Mutating a helical minibinder against a phage integrase family protein

The binder covered a helical surface of the phage integrase family protein with SAM-like domain from Micromonospora olivasterospora. Tyrosines, leucines, a phenylalanine, a cysteine and an alanine formed a largely hydrophobic patch there, accompanied by charged and polar side chains.

Target sequence: MDAEDVGRRRRRIVVQGPLAPFADGLREDLAGQGFSPDTIVDHVHRLADLSRWLVERGLVTGELTSMVVREFQQERRSVGVRAGSSERALAPMLGYLRRLGAVPPPAAMAAVTPVDVLLSEYRRYLEDERGLAAGTVKHYLRCARTFLTGLPGPLETVG

Starting sequence of the 64-residue minibinder: SKRIYRRISFLKFFVAMFKYHIEQAEKENDDSEEYKEYLADNKAELKKAEKEYEKNKAKYEAEQ

Predicted complex (target, then binder):
């Protein structure tokens, strides 16, 4: 048994994707605030779920705005996941990431740009009225953002 | 109705968006198969959006 195998058995919680670097720091932050070990485990699971969801959507850490968090919450509720989906339930994890400056500040501290508002409305239209597949919706929204901001087309997007 | 009017607005946006991306791709003058496919896809999406726009515009005018 090598060192890599031992490390993987320590917690059984594997955070993959863009939020993986923050898992250990989150545990330490919550422990320092007096959270119980079981509660800390719950928050690390939420971090893992959110990280996987970001990968699925092609989003990076810097795009984790309050509107994107709301979309994550809505999707969890739509598939029947109620535990850990409320704003209160996500607050300790999100608060840590925001204090680090790893993600955008909460909506109350940062102006939501007109582009963000428009893209949110376009997403609802594409999903609810057009019924397009998630990958197609993601592509359309990326194209819409580049059009609205004058950035290069999707063939040169950041991977 | 308000739903049809809002849908027309979204369709106008997507028509403009697809036209923009077609124009940018044509300016690049790239002969790669990837670019040809990208251009063809955008042109196909533009035609679909224009057809939906005209359909909804006609429905809206008939309700007035």
């Amino acid at each position: 048994m090598d060192a890599e195998d031992v490390g993987r058995r320590r917690r059984r919680i594997v955070v993959q994707g863009p939020l993986a670097p923050f898992a250990d720091g989150l545990r330490e932050d919550l422990a320092g605030q007096g959270f119980s070990p079981d509660t800390i485990v719950d928050h690390v699971h939420r971090l893992a779920d959110l990280s996987r969801w970001l990968v699925e959507r092609g989003l990076v850490t810097g795009e984790l705005t309050s509107m994107v968090v709301r979309e994550f919450q809505q999707e969890r509720r739509s598939v029947g996941v109620r535990a850990g989906s409320s704003e209160r339930a996500l607050a300790p994890m999100l608060g840590y990431l925001r204090r680090l400056g790893a993600v955008p500040p909460p909506a109350a501290m940062a102006a939501v740009t007109p582009v963000d508002v428009l893209l949110s409305e376009y997403r609802r239209y594409l999903e609810d009225e057009r019924g397009l597949a998630a990958g197609t919706v993601k592509h359309y929204l990326r194209c819409a953002r580049t059009f609205l901001t004058g950035l290069p087309g999707p063939l040169e997007t950041v991977g | 109705s308000k739903r049809i009017y809002r849908r027309i607005s979204f369709l106008k946006f997507f028509v403009a968006m697809f036209k923009y991306h077609i124009e940018q791709a044509e300016k690049e003058n790239d002969d790669s198969e990837e670019y040809k496919e990208y251009l063809a896809d955008n042109k196909a999406e533009l035609k679909k959006a224009e057809k939906e726009y005209e359909k909804n515009k006609a429905k809206y005018e008939a309700e007035q």

All structures and binding changes here came from computational prediction, and none was measured.

The binder's first helix laid Phe10, Phe13, Phe14, Met17, Phe18, Tyr20 and His21 across the patch, which included target Tyr122, Tyr125, Tyr140 and Phe147. Binder Arg7 formed a salt bridge with target Glu129, and Glu45, on the second helix, hydrogen-bonded to target Tyr140. Each variant was built from, and compared with, the best design so far, called the current lead.

The predicted affinity of p.Phe13Tyr, set against the starting design, came out far ahead. The ring kept target Tyr122, Phe147 and Leu148 but left Ala144. Elsewhere, binder Phe18, Glu34 and Tyr38 gained contacts with target Cys143, His139 and Thr136, respectively, while the Arg7 salt bridge was lost. The benefit may have come from this wider settling more than from the added hydroxyl. The variant became the current lead.

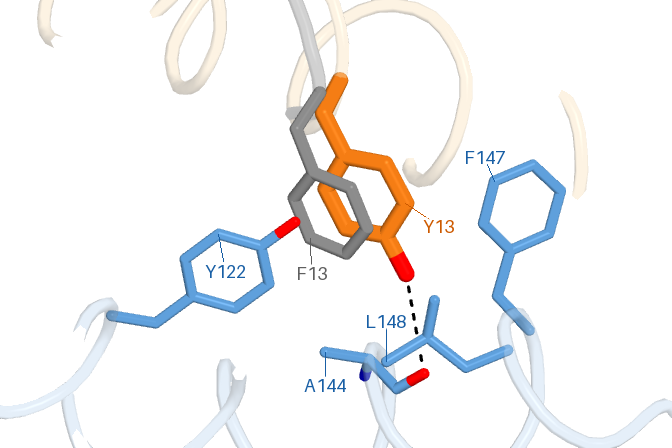
The p.Phe13Tyr site, with the old side chain in gray, the new one in orange, and target Tyr122, Ala144, Phe147 and Leu148 in blue. Here and below, any dashes link polar atoms that lie close in one sampled model; some don't hold up in repeat predictions, and the text doesn't count them.

Under p.Val15Ile/p.His21Phe/p.Glu37Lys, interaction with the target was predicted to be favoured. Phe21 lay against target Cys143 and Thr146 as histidine had, without the hydrogen bond to the Cys143 backbone. Binder positions 15 and 37 made no lasting target contact before or after. A nonpolar ring may have suited this spot, but no mutation was tested alone. All three were carried forward.

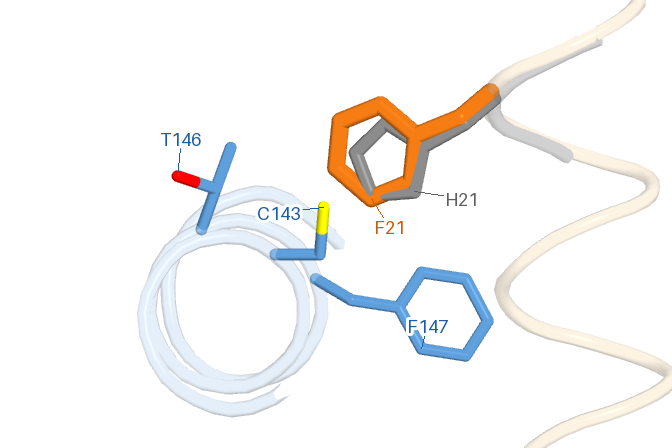
The p.His21Phe site beside target Cys143, Thr146 and Phe147, with the old binder laid onto the new pose.

Next, p.Tyr13Phe was examined, and modelled binding was enhanced by it. In the current lead, Tyr13 touched target Tyr122, Ala144, Phe147 and Leu148 and hydrogen-bonded to the Ala144 backbone. Phenylalanine kept the packing without that bond, and binder Phe21 reached target Phe147. Since the opposite swap had helped earlier, the preference probably depended on the surrounding mutations. This variant became the current lead.

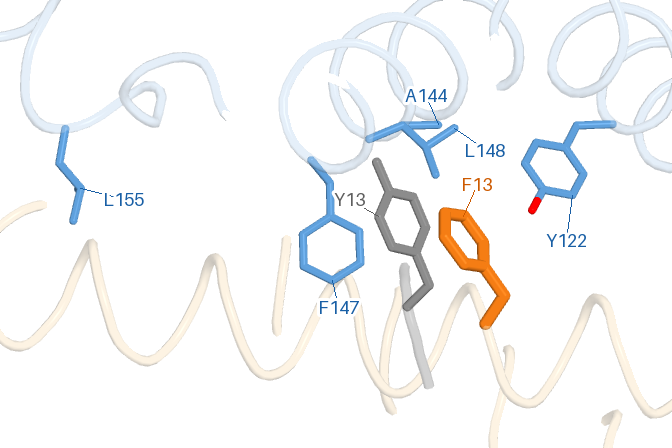
The p.Tyr13Phe site among target Tyr122, Ala144, Phe147 and Leu148.

The p.Leu11Met mutant was classed as strongly affinity-reducing in the prediction. Leu11, on the binder's first helix, had only grazed target Tyr125 and Arg130, yet with methionine the binder could not be placed reliably. Such slight contacts did not explain so large a loss, and leucine stayed.

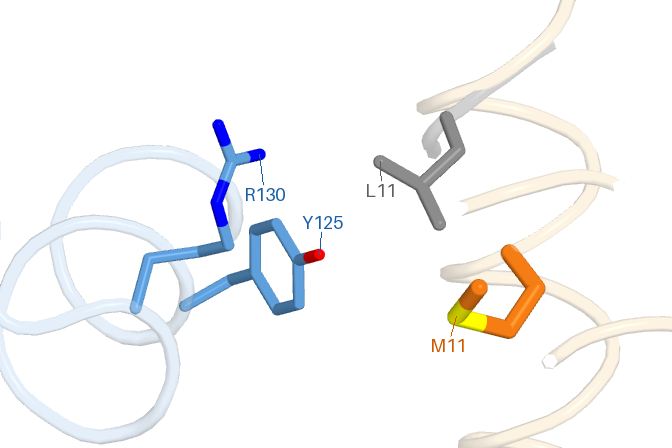
The p.Leu11Met variant laid onto the earlier pose, near target Tyr125 and Arg130.

With p.Leu11Tyr/p.Glu34Leu/p.Glu45Ala engineered in, the binder was predicted to be a far looser partner. Tyr11 hydrogen-bonded to target Tyr125 and rested against it and Arg130. Leu34 still touched target His139, while Ala45 lost the glutamate's contact with Arg130. Binder Phe10 and Phe14 also lost target Glu121 and Tyr125, respectively. New contacts may thus have come at the expense of established packing, though no single mutation could be blamed.

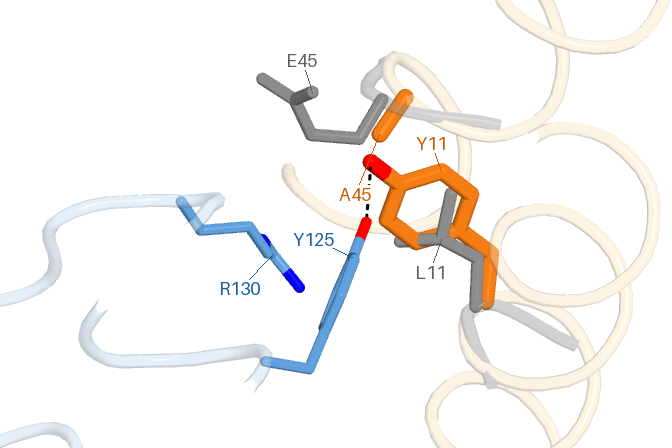
The p.Leu11Tyr and p.Glu45Ala sites with target Tyr125 and Arg130.

The computed affinity of p.Phe10Gln/p.Phe18Tyr/p.Glu45Trp came out far behind that of the current lead. Phe10 had covered target Glu121, Tyr122 and Tyr125, Phe18 had met Tyr140 and Cys143, and Glu45 had leaned on Arg130. No dependable bound arrangement emerged for the variant. Added polarity on the hydrophobic face or the bulk of tryptophan could each have contributed.

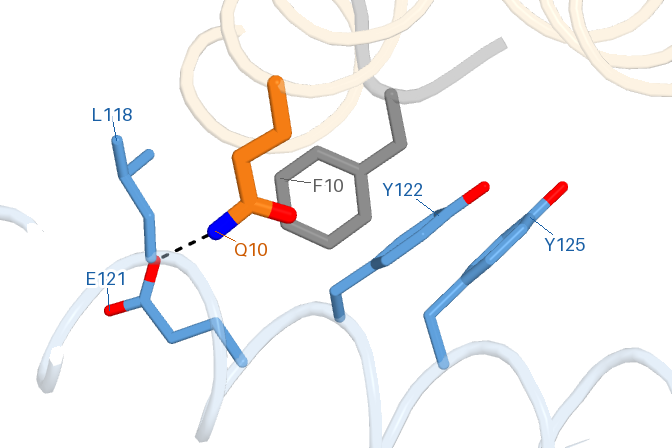
The p.Phe10Gln site with target Leu118, Glu121, Tyr122 and Tyr125.

Under p.Phe14Ile, the modelled interaction was disfavoured. Phe14 had spanned target Tyr122, Tyr125, Leu126 and Tyr140, whereas isoleucine reached only Tyr122 and Tyr140. On the binder's second helix, Glu34 and Tyr38 also lost target His139 and Thr136, respectively. Hydrophobicity alone was apparently insufficient, since a shorter, branched side chain cannot cover the same area as a flat ring.

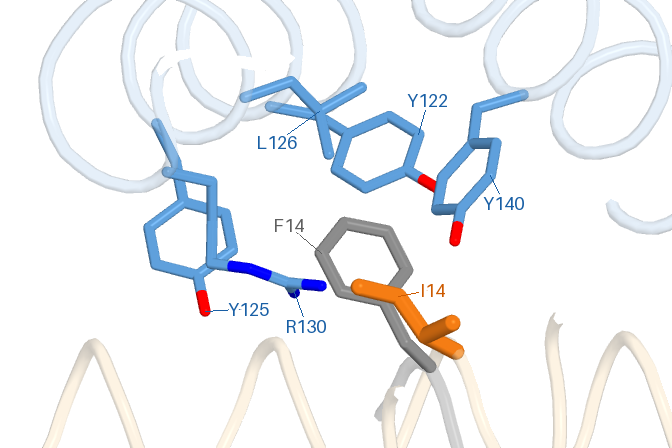
The p.Phe14Ile site among target Tyr122, Tyr125, Leu126 and Tyr140.

When p.Tyr38Leu was examined, predicted binding was essentially unaffected. Tyr38 had touched target Thr136, His139 and Tyr140 and hydrogen-bonded to His139, while leucine kept only Tyr140. Binder Phe18 also lost target Cys143, and binder Glu34 lost His139. These contacts seemed to add little net stability, as can happen when a hydrogen bond merely replaces one with water. The current lead kept Tyr38.

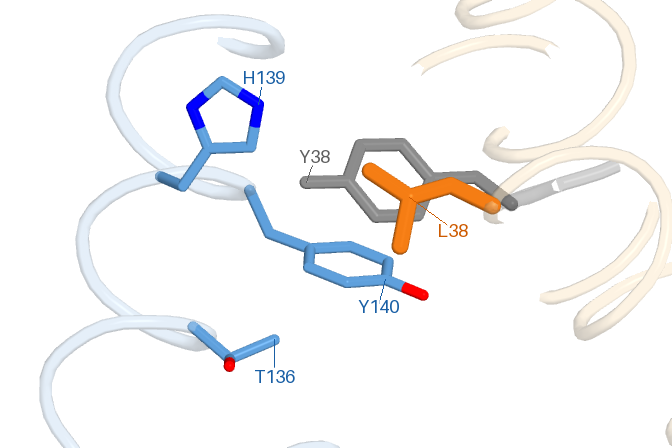
The p.Tyr38Leu site beside target Thr136, His139 and Tyr140.

For p.Arg3Glu, the computed classification was roughly affinity-neutral. Arg3, near the start of the binder's first helix, had just brushed target Glu129, and the mutation brought two negative charges close together. However, binder Arg7 regained its salt bridge with Glu129, which may have offset the repulsion. The mutation was not kept.

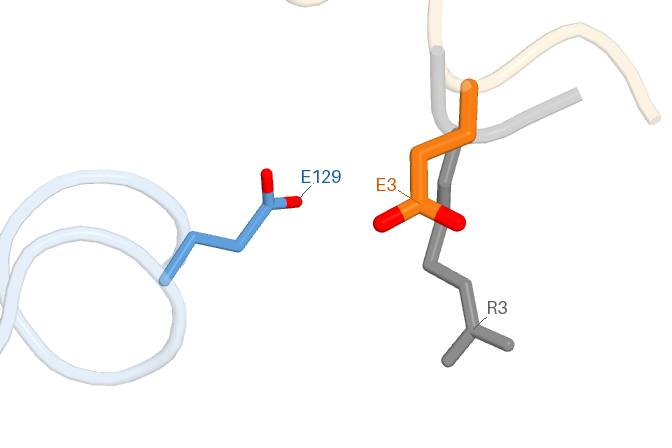
The p.Arg3Glu site near target Glu129.

Once p.Arg6Gln/p.Phe18Leu/p.Tyr38Leu was introduced, the target was expected to find the binder a much looser partner. Arg6 had formed salt bridges with target Glu121 and Glu129, and both replaced rings had touched target Tyr140. The variant had no trustworthy placement. Because p.Tyr38Leu alone had been tolerated, suspicion fell on the lost charge at position 6, the lost ring at position 18, or the combination.

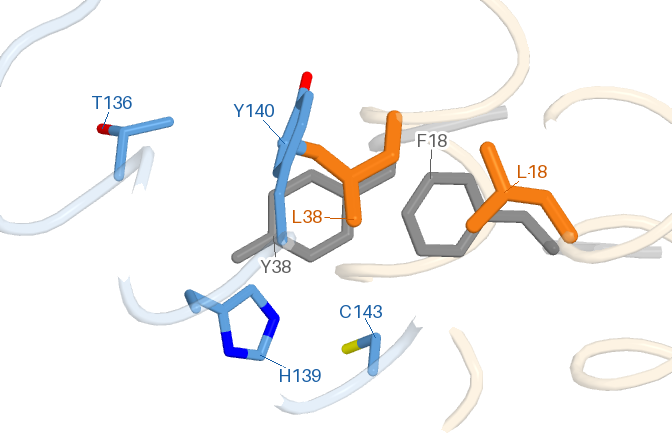
The p.Tyr38Leu and p.Phe18Leu sites with target Thr136, His139, Tyr140 and Cys143.

Set against the current lead, p.Phe18Val came out far behind in predicted affinity. Phe18 had rested on target Tyr140 and Cys143, and with valine the binder's position became uncertain. Valine is probably too short to fill that space, and it also favours helices less. This single mutation suggested that changing Phe18 could have contributed to both earlier losses involving it.

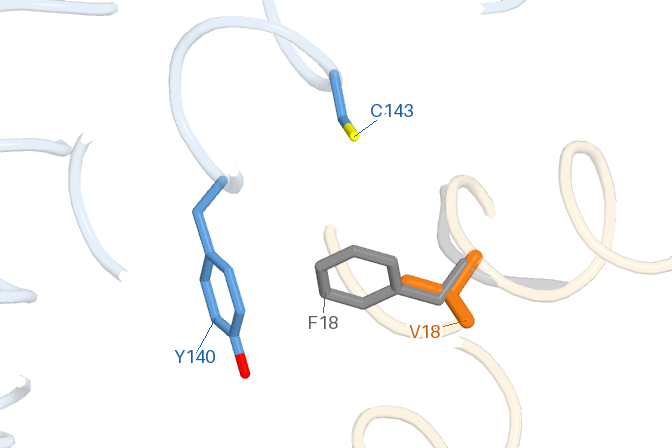
The p.Phe18Val site beside target Tyr140 and Cys143.

With p.Met17Pro, interaction was computed to be heavily disfavoured. Met17 had fitted against target Cys143, Ala144 and Phe147, and the variant gave no convincing complex. Proline lacks the backbone hydrogen-bond donor a helix needs, so it probably distorted the main binding helix as well as removing the methionine's packing.

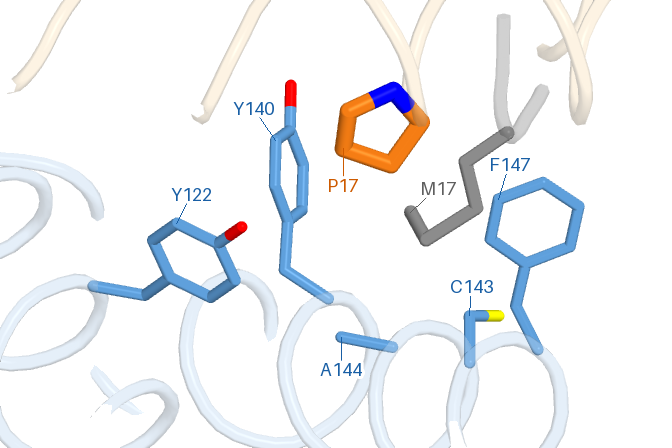
The p.Met17Pro variant laid onto the earlier pose, near target Cys143, Ala144 and Phe147.

Then p.Glu45Arg was examined, and predicted binding was greatly diminished by it. Glu45 had lain against target Arg130. The variant sat differently, with Arg45 touching target Leu151 and Pro152 and hydrogen-bonding to the backbone of Pro152 and Pro154. Repulsion from Arg130 may have disfavoured the original arrangement. A preference for glutamate would also fit the losses with alanine and tryptophan, although those came with other mutations.

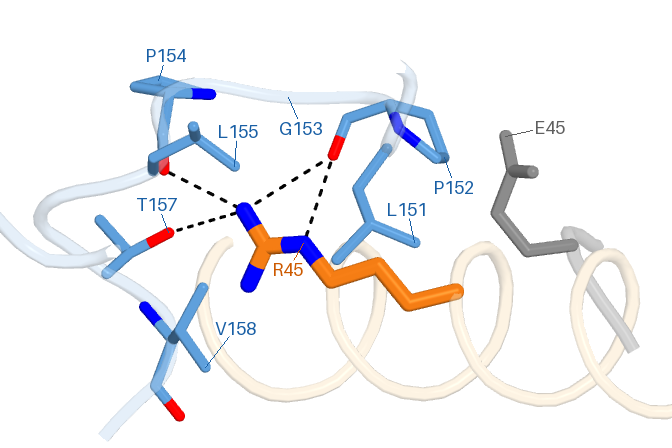
The p.Glu45Arg site near target Leu151, Pro152 and Pro154, with the old binder laid onto the new pose.

The prediction classed p.Tyr20Val as about affinity-neutral. Both side chains touched target Phe147, so a small nonpolar group appeared sufficient at this point on the binder's first helix, in contrast to position 18. With no clear gain, Tyr20 stayed.

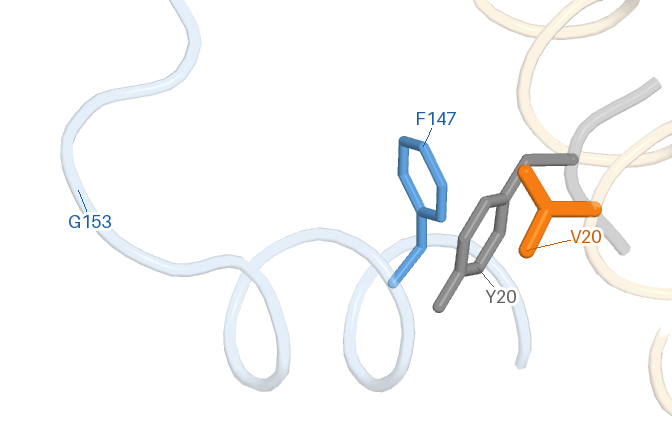
The p.Tyr20Val site with target Phe147 and Gly153.

Engineering in p.Asp41Tyr made the binder a looser partner in the prediction. Asp41, on the second helix, had skimmed target Arg130, and tyrosine packed against it. Binder Phe18 lost target Cys143, Glu34 lost target His139, and Tyr38 lost its hydrogen bond to that histidine. Similar losses had been tolerated with p.Tyr38Leu, so removing a negative charge near Arg130 may have mattered more.

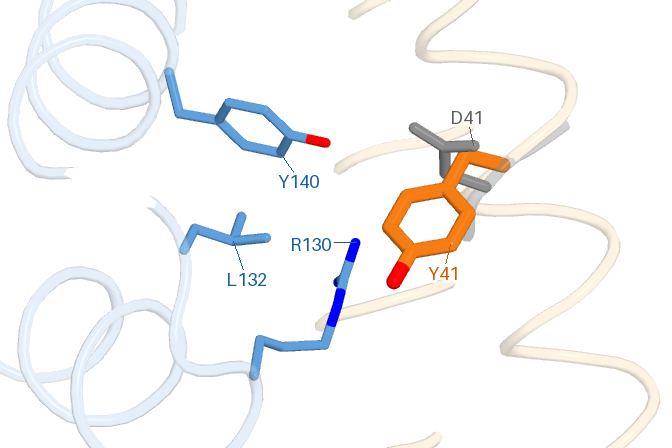
The p.Asp41Tyr site with target Arg130, Leu132 and Tyr140.

The modelled affinity of p.Ala25Ser came out about even with the current lead. Neither residue at this first-helix position held a persistent target contact, which fitted the lack of effect. The mutation was not adopted.

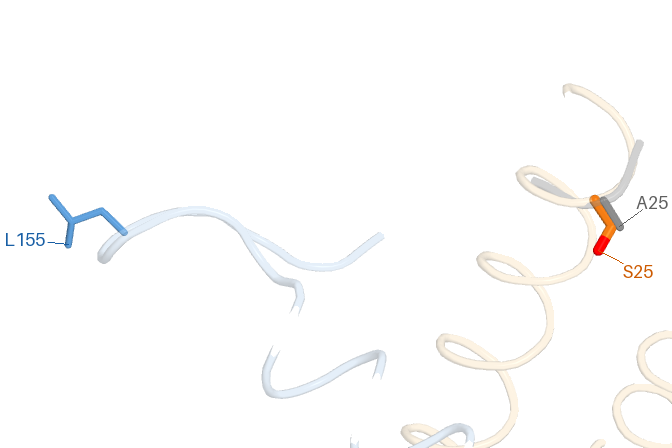
The p.Ala25Ser site with target Leu155.

The best design overall was the lead established by p.Tyr13Phe. Since that reversed the first mutation, it differed from the start only by p.Val15Ile/p.His21Phe/p.Glu37Lys. Its predicted binding was far better than the starting design's, and its interface was modelled with confidence.

Final sequence: SKRIYRRISFLKFFIAMFKYFIEQAEKENDDSEEYKKYLADNKAELKKAEKEYEKNKAKYEAEQ

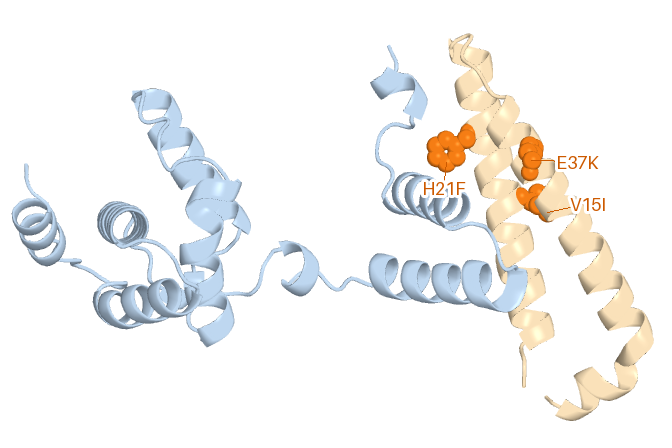
The whole final complex, with the target pale blue, the binder pale orange, and side chains that differ from the start as orange spheres.

For this target, the predictions favoured an unbroken helix carrying large hydrophobic side chains. Binder Phe10 and Phe14 covered the region around target Tyr122 and Tyr125, Phe13 and Met17 met Ala144 and Phe147, and Phe18 met Tyr140 and Cys143. The case for aromatic rings was clearest at binder positions 14 and 18. Phe21 extended this face and was favoured together with Ile15 and Lys37, and in that setting position 13 preferred phenylalanine to tyrosine.

Around this core, the predictions appeared to favour complementary charge, with binder Arg6 near target Glu121 and Glu129, and binder Asp41 and Glu45 near target Arg130. Binder Asn42 also hydrogen-bonded to target Arg130 and Tyr140, though it was never varied. Binder positions 3, 20, 25 and 38 tolerated the substitutions tried singly. The changes to avoid were smaller branched residues at 14 or 18, proline in the binding helix, arginine at 45, tyrosine at 41, and replacement of Leu11, which mattered more to predicted binding than its light contacts suggested.